# Side-chain changes in a minibinder against TolC

The target is the outer membrane protein TolC from Selenomonadales.

Target sequence: MTEAQKRFISTKTAIAQAEEDLFIAQEKYKIGSGIILDIIDAQLALSTAKLNYISAQYDYARYKAELENAMGIDAEMGGSANE

Starting binder sequence: SIVEKVKEGYKKLIDLAKEYLARDEVTEEVVEELEEVILKELQKIDEDIEKEIKESDKSPEEKKKEIKELFKVLAKESRKIAKLLEEIREKANN

Folding the sequences together gives this model.
Amino acid sequence: MTEAQKRFISTKTAIAQAEEDLFIAQEKYKIGSGIILDIIDAQLALSTAKLNYISAQYDYARYKAELENAMGIDAEMGGSANE
Amino acid sequence: SIVEKVKEGYKKLIDLAKEYLARDEVTEEVVEELEEVILKELQKIDEDIEKEIKESDKSPEEKKKEIKELFKVLAKESRKIAKLLEEIREKANN
Repeated sequence: MTEAQKRFISTKTAIAQAEEDLFIAQEKYKIGSGIILDIIDAQLALSTAKLNYISAQYDYARYKAELENAMGIDAEMGGSANE
Repeated sequence: SIVEKVKEGYKKLIDLAKEYLARDEVTEEVVEELEEVILKELQKIDEDIEKEIKESDKSPEEKKKEIKELFKVLAKESRKIAKLLEEIREKANN
């Protein structure tokens, strides 16, 4: 597993964790045991995790394209090396 | 641009919160309604960011630049809104 692939997987996990944290903060707020700051912080963390994921997708795709180019694979061969 | 749209969306919410803070009195019920409105709009802003970045024709390099700027804007503006809402809640509890 490449470093870029590991980072990409890590960002997906961060989204799931941030989604869970947001849900918990929302439920606590609804029952009066949480504060608005906790929800805002959790929403910010989720937004950040999503943006990190998008950036990691770009980095992974760029790395993969550069590796394929270095090995002499290109799209004119019908893209048979694509996954 | 998505960065400018996000700034504008946050500015509207910040201006709304400042209006409430400037009032002589704010009831708990009014604060709860304001908080619900703001939370809903923050979620909408998050959804708009994800959609626009993913669907944009911009180059990967330009998208990364926008993402870096968005990190700054989101952190800064979220802090402003959180502080204002805490002050409004404090006002309502007095």

All structures and binding outcomes below are computational predictions, not experimental observations.

## E35→Q and E86→M

The first candidate changes binder residues E35→Q and E86→M, and its predicted binding is weaker. On helix 2, the amide of Q35 rests against target Y29 and I36 but lacks the glutamate's hydrogen bond to Y29. On helix 3, M86 gains contact with target L37, while binder E50 loses its salt bridge to target K50. The polar losses may outweigh the added packing. The starting design remains the incumbent, the best so far.

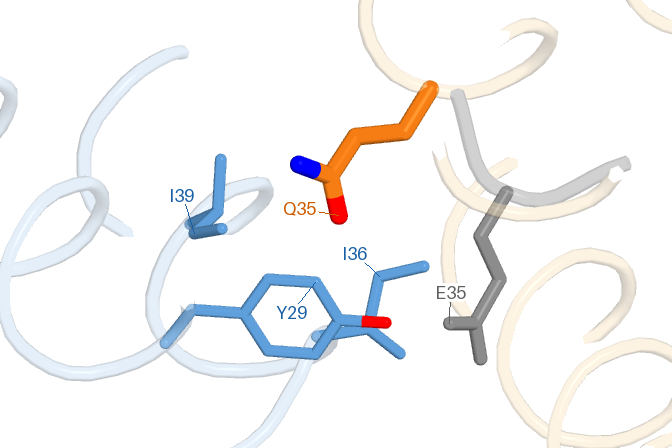
E35→Q beside target Y29, I36 and I39, with the old side chain gray, the new one orange and target residues blue. Each close-up shows one of several predicted models, with close polar atoms joined by dashes; the text goes by what most predictions agree on, which may be fewer bonds.

## L42→F, E61→P and L74→Y

Combining L42→F, E61→P and L74→Y sharply reduces predicted binding. The leucines only graze the target, whereas F42 meets target I40 and Y74 lies against L44, S47 and L51. Position 61 makes no lasting contact either way. More contact is thus no guarantee of a better fit: the rings may crowd the interface, or proline may disturb helix 3.

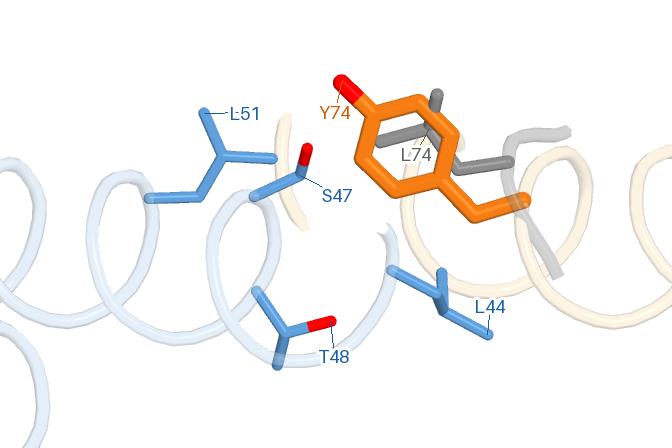
L74→Y with target L44, S47, T48 and L51.

## L42→F, I49→T and K54→F

Predicted binding is also much weaker with L42→F, I49→T and K54→F. F42 again reaches target I40, but the smaller, polar T49 largely gives up isoleucine's contact with target L51. F54 only skims target I54, which the lysine lay against, and binder I53 loses that partner too. Poorer coverage of these hydrophobic residues is a plausible cause, although F42 remains suspect.

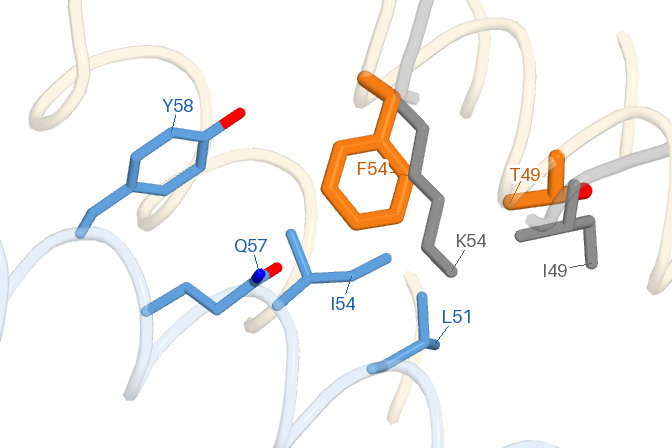
K54→F and I49→T near target L51, I54, Q57 and Y58.

## I53→S and I67→L

The pair I53→S and I67→L is predicted to be strongly deleterious. S53 still touches target I54, though with less nonpolar surface. Binder I67 fits against target L51, I54 and S55, while leucine, which branches farther from the backbone, misses L51. New contacts elsewhere do not compensate, suggesting that side-chain shape matters at this patch.

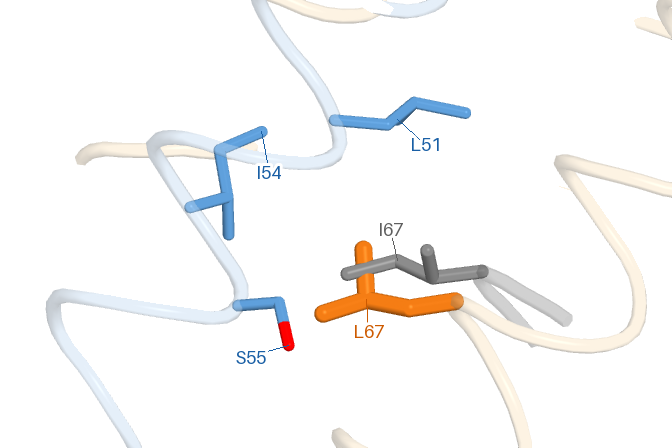
I67→L facing target L51, I54 and S55.

## D46→Y and K54→L

With D46→Y and K54→L, predicted binding is essentially unchanged. Binder D46 forms a hydrogen bond to target S47 and a salt bridge to K50. Tyrosine trades both for packing against target Q43, L44 and S47, apparently an even exchange. L54 preserves the contact with target I54. The incumbent stays.

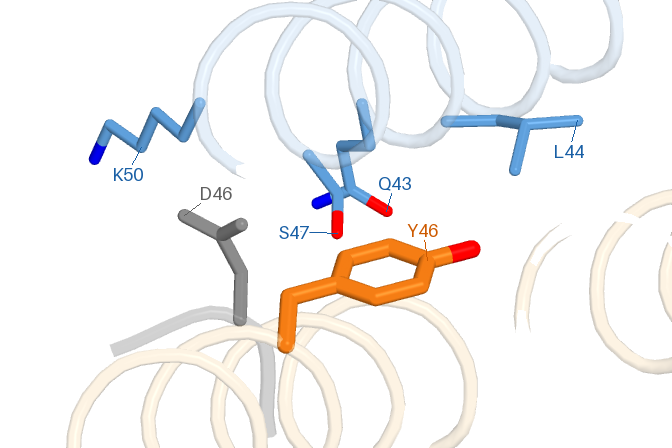
D46→Y among target Q43, L44, S47 and K50.

## F71→W and A75→L

Computed binding goes down with F71→W and A75→L. Binder F71 spans target T48, L51 and N52, but the larger tryptophan retains only T48, perhaps because it cannot settle into the same space. L75 gets no better hold on target L44 than alanine does.

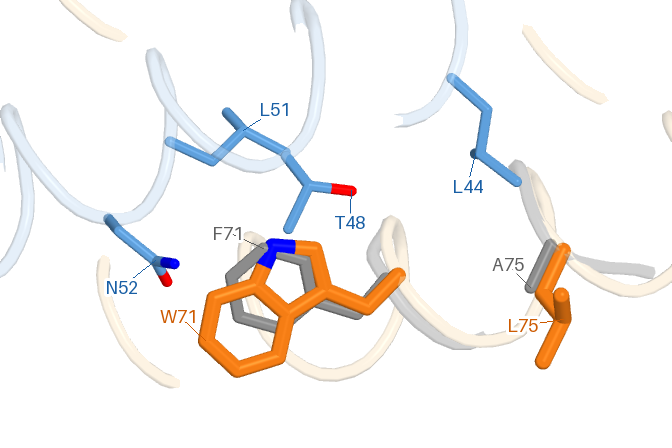
F71→W and A75→L with target L44, T48, L51 and N52.

## F71→M and E86→M

Predicted binding improves with F71→M and E86→M. The flexible M71 keeps target T48 and L51 while releasing N52. M86 replaces a glutamate that merely brushes target L37, and settles against I35 in a target loop. Nonpolar methionine suits these surfaces, but M86 also appears in the weaker first candidate, so neither change can claim the gain alone. Both carry forward in the new incumbent.

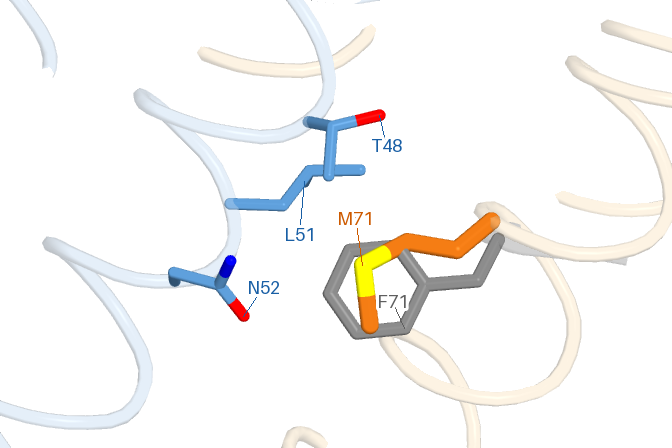
F71→M beside target T48, L51 and N52.

## P60→H, I67→S and A75→I

Introducing P60→H, I67→S and A75→I causes a large fall in computed binding. H60 maintains contact with target Y58 and I75 gains L44, but the small, polar S67 keeps only L51, abandoning target I54 and S55. Binder K64 also slips off Y58. A second setback involving position 67 suggests that its isoleucine matters, although neither candidate isolates it.

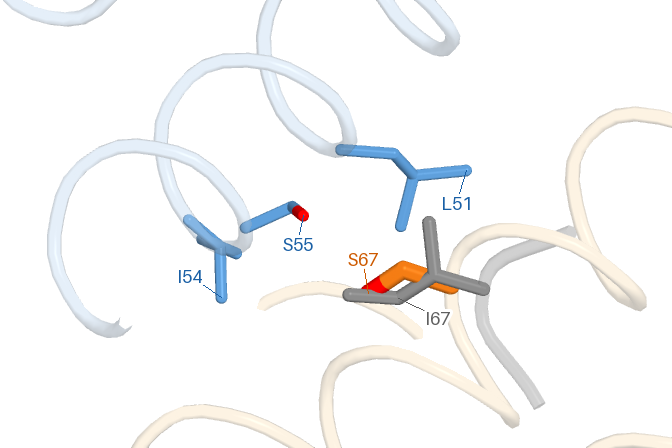
I67→S with target L51, I54 and S55.

## D46→Y and M71→Q

Together, D46→Y and M71→Q are predicted to be neutral. Y46 again exchanges polar bonds for packing, here on target Q43 and S47. Q71 leaves target T48 and L51 but hydrogen bonds to N52, while binder I49 picks up L51. These gains seem to balance the losses, and neither change is kept.

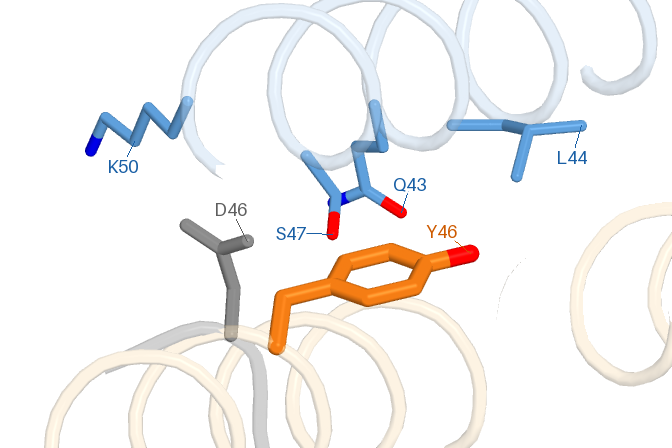
D46→Y near target Q43, L44, S47 and K50.

## L39→A, L42→I and D46→Q

The helix 2 changes L39→A, L42→I and D46→Q are predicted to be beneficial. Alanine surrenders leucine's contacts with target I36 and I39, but a backbone hydrogen bond now links it to target Q43. I42, replacing a leucine that scarcely reaches I40, also meets Q43. Q46 lies against target Q43 and S47 without aspartate's hydrogen bond or salt bridge. A closer collective fit around Q43 may explain the gain, and this candidate becomes the incumbent.

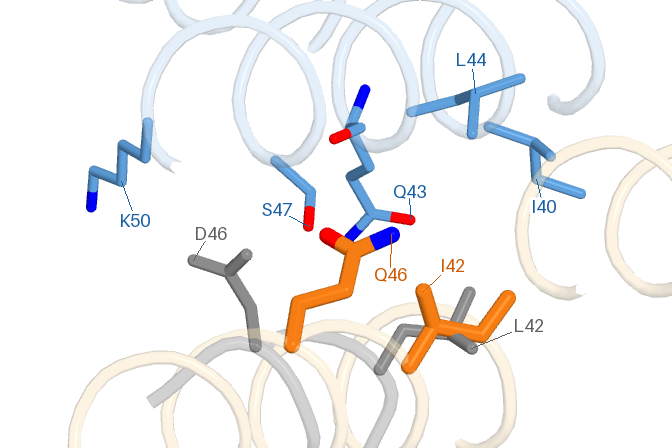
D46→Q and L42→I with target I40, Q43, L44, S47 and K50.

## A39→N, K54→L and K64→D

Predicted binding is greatly reduced by A39→N, K54→L and K64→D. Position 39 loses its backbone bond to target Q43, and binder I42 loses Q43 too. K64 lies along target S55 and Y58 and forms a salt bridge with D59. The shorter aspartate offers only a hydrogen bond to S55 and carries the same charge as D59. L54 contacts target I54 and was tolerated earlier, making the other changes likelier causes.

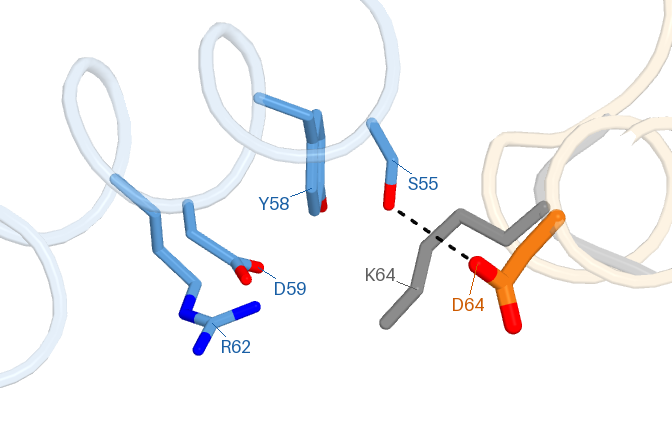
K64→D among target S55, Y58, D59 and R62.

## D15→A, E32→I and L74→Q

The candidate with D15→A, E32→I and L74→Q leaves computed binding about level. Position 15, on helix 1, has no persistent target contact, and position 32 only brushes target Y29 with either side chain. Q74 turns a marginal contact into a hydrogen bond with target S47, but binder A82 loses target I40. With no net benefit, the incumbent stands.

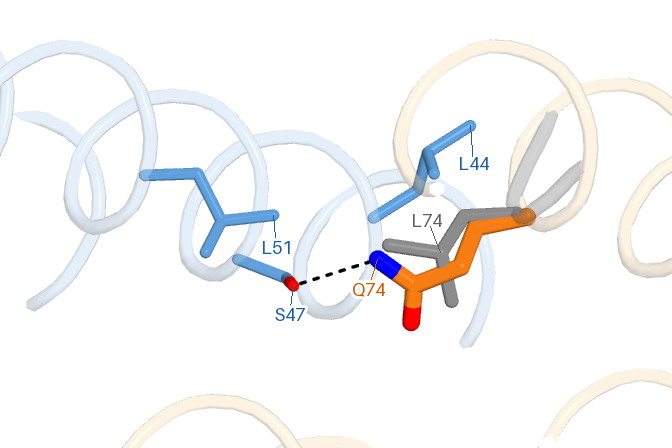
L74→Q beside target L44, S47 and L51.

## E32→K, E50→A and M71→Q

Little happens to predicted binding with E32→K, E50→A and M71→Q. Positions 32 and 50 are peripheral in the incumbent, near target Y29 and I54 respectively, and remain so. Q71 releases target T48, holds L51 and again hydrogen bonds to N52. A flexible amide appears able to stand in for methionine at this partly polar site, but none of the changes is adopted.

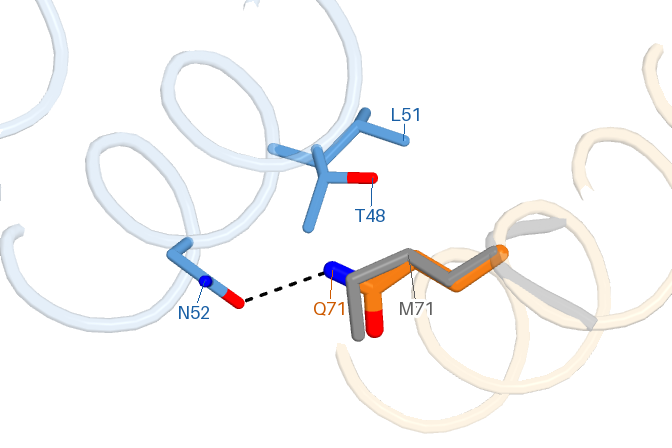
M71→Q with target T48, L51 and N52.

## E35→G, I81→V and R89→K

Predicted binding is weaker with E35→G, I81→V and R89→K. Glycine removes the hydrogen bond to target Y29 and most of the packing on Y29 and I36, and may also loosen the helix. V81 and K89 lose only faint contacts with target I40 and Y29, respectively. As with Q35, losing the Y29 bond accompanies a decline, which points toward a role for the glutamate.

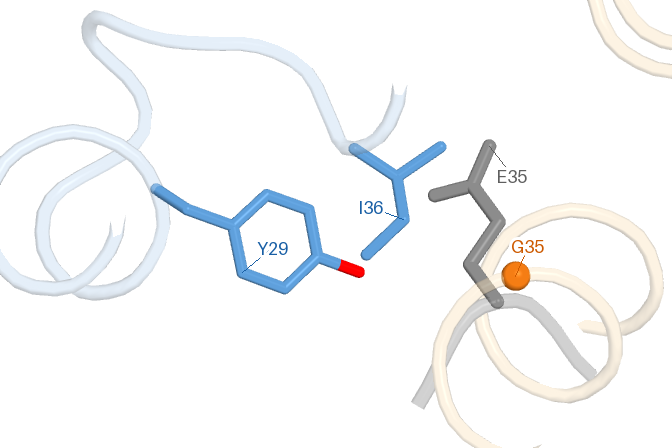
E35→G near target Y29 and I36.

## V37→K and P60→I

The changes V37→K and P60→I are predicted to be neutral. Neither residue at position 37 engages the target consistently, and I60 rests on target Y58 as proline does. Either nonpolar side chain seems adequate against this ring, so the incumbent is retained.

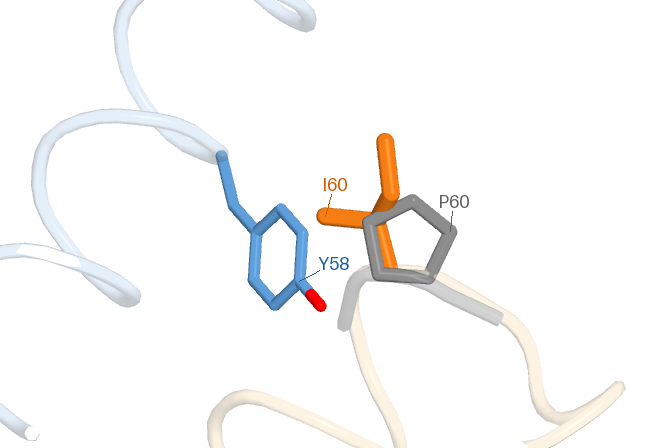
P60→I beside target Y58.

## I42→V, E61→D and L85→Y

Computed binding drops steeply with I42→V, E61→D and L85→Y, and the candidate cannot be placed reliably on the target. In the incumbent, I42 contacts target Q43, E61 forms a salt bridge with R62, and L85 lies against I36. Shortening the first two or enlarging the third could spoil the fit, but there are no dependable new contacts to settle the cause.

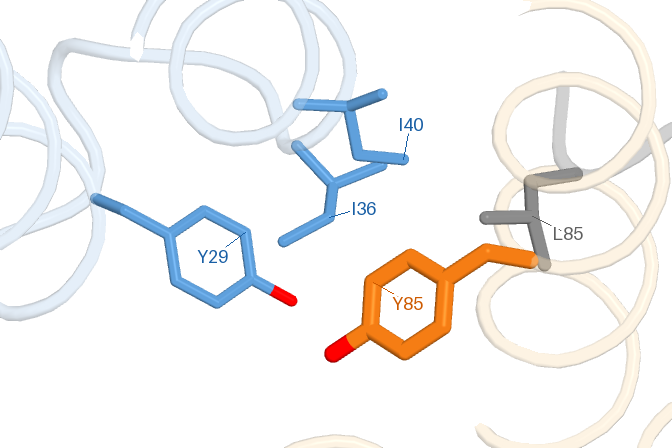
L85→Y with target Y29, I36 and I40.

## The resulting design

The best design overall carries L39→A, L42→I, D46→Q, F71→M and E86→M. Its predicted binding is stronger than that of the starting design, and its interface is modelled with confidence.

Final binder sequence: SIVEKVKEGYKKLIDLAKEYLARDEVTEEVVEELEEVIAKEIQKIQEDIEKEIKESDKSPEEKKKEIKELMKVLAKESRKIAKLLMEIREKANN

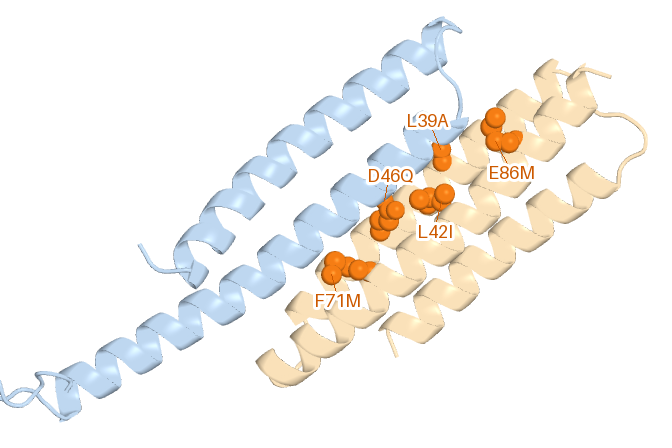
The final complex, with the target pale blue, the binder pale orange and side chains that differ from the start as orange spheres.

## What the predictions favor against TolC

On binder helix 2, the predictions favor glutamate at 35 to hydrogen bond with target Y29, and a small residue at 39 alongside I42 and Q46 around target Q43. A salt bridge from position 46 appears dispensable.

On helix 3, they favor isoleucine at 67 against target L51, I54 and S55, and a flexible methionine or glutamine at 71. Nonpolar binder residues A82, L85 and M86 cover target I40, I36 and I35, respectively. Proline or isoleucine at 60 suits target Y58, while binder K64 and E61 complement the charges of target D59 and R62.

The predictions argue against removing E35, reshaping I67, reversing the charge at 64, or placing bulky rings at 42, 74 or 85 or tryptophan at 71. Because every candidate combines changes, these single-position preferences remain inferences. Throughout, a well-fitting side chain appears to matter more than a larger one.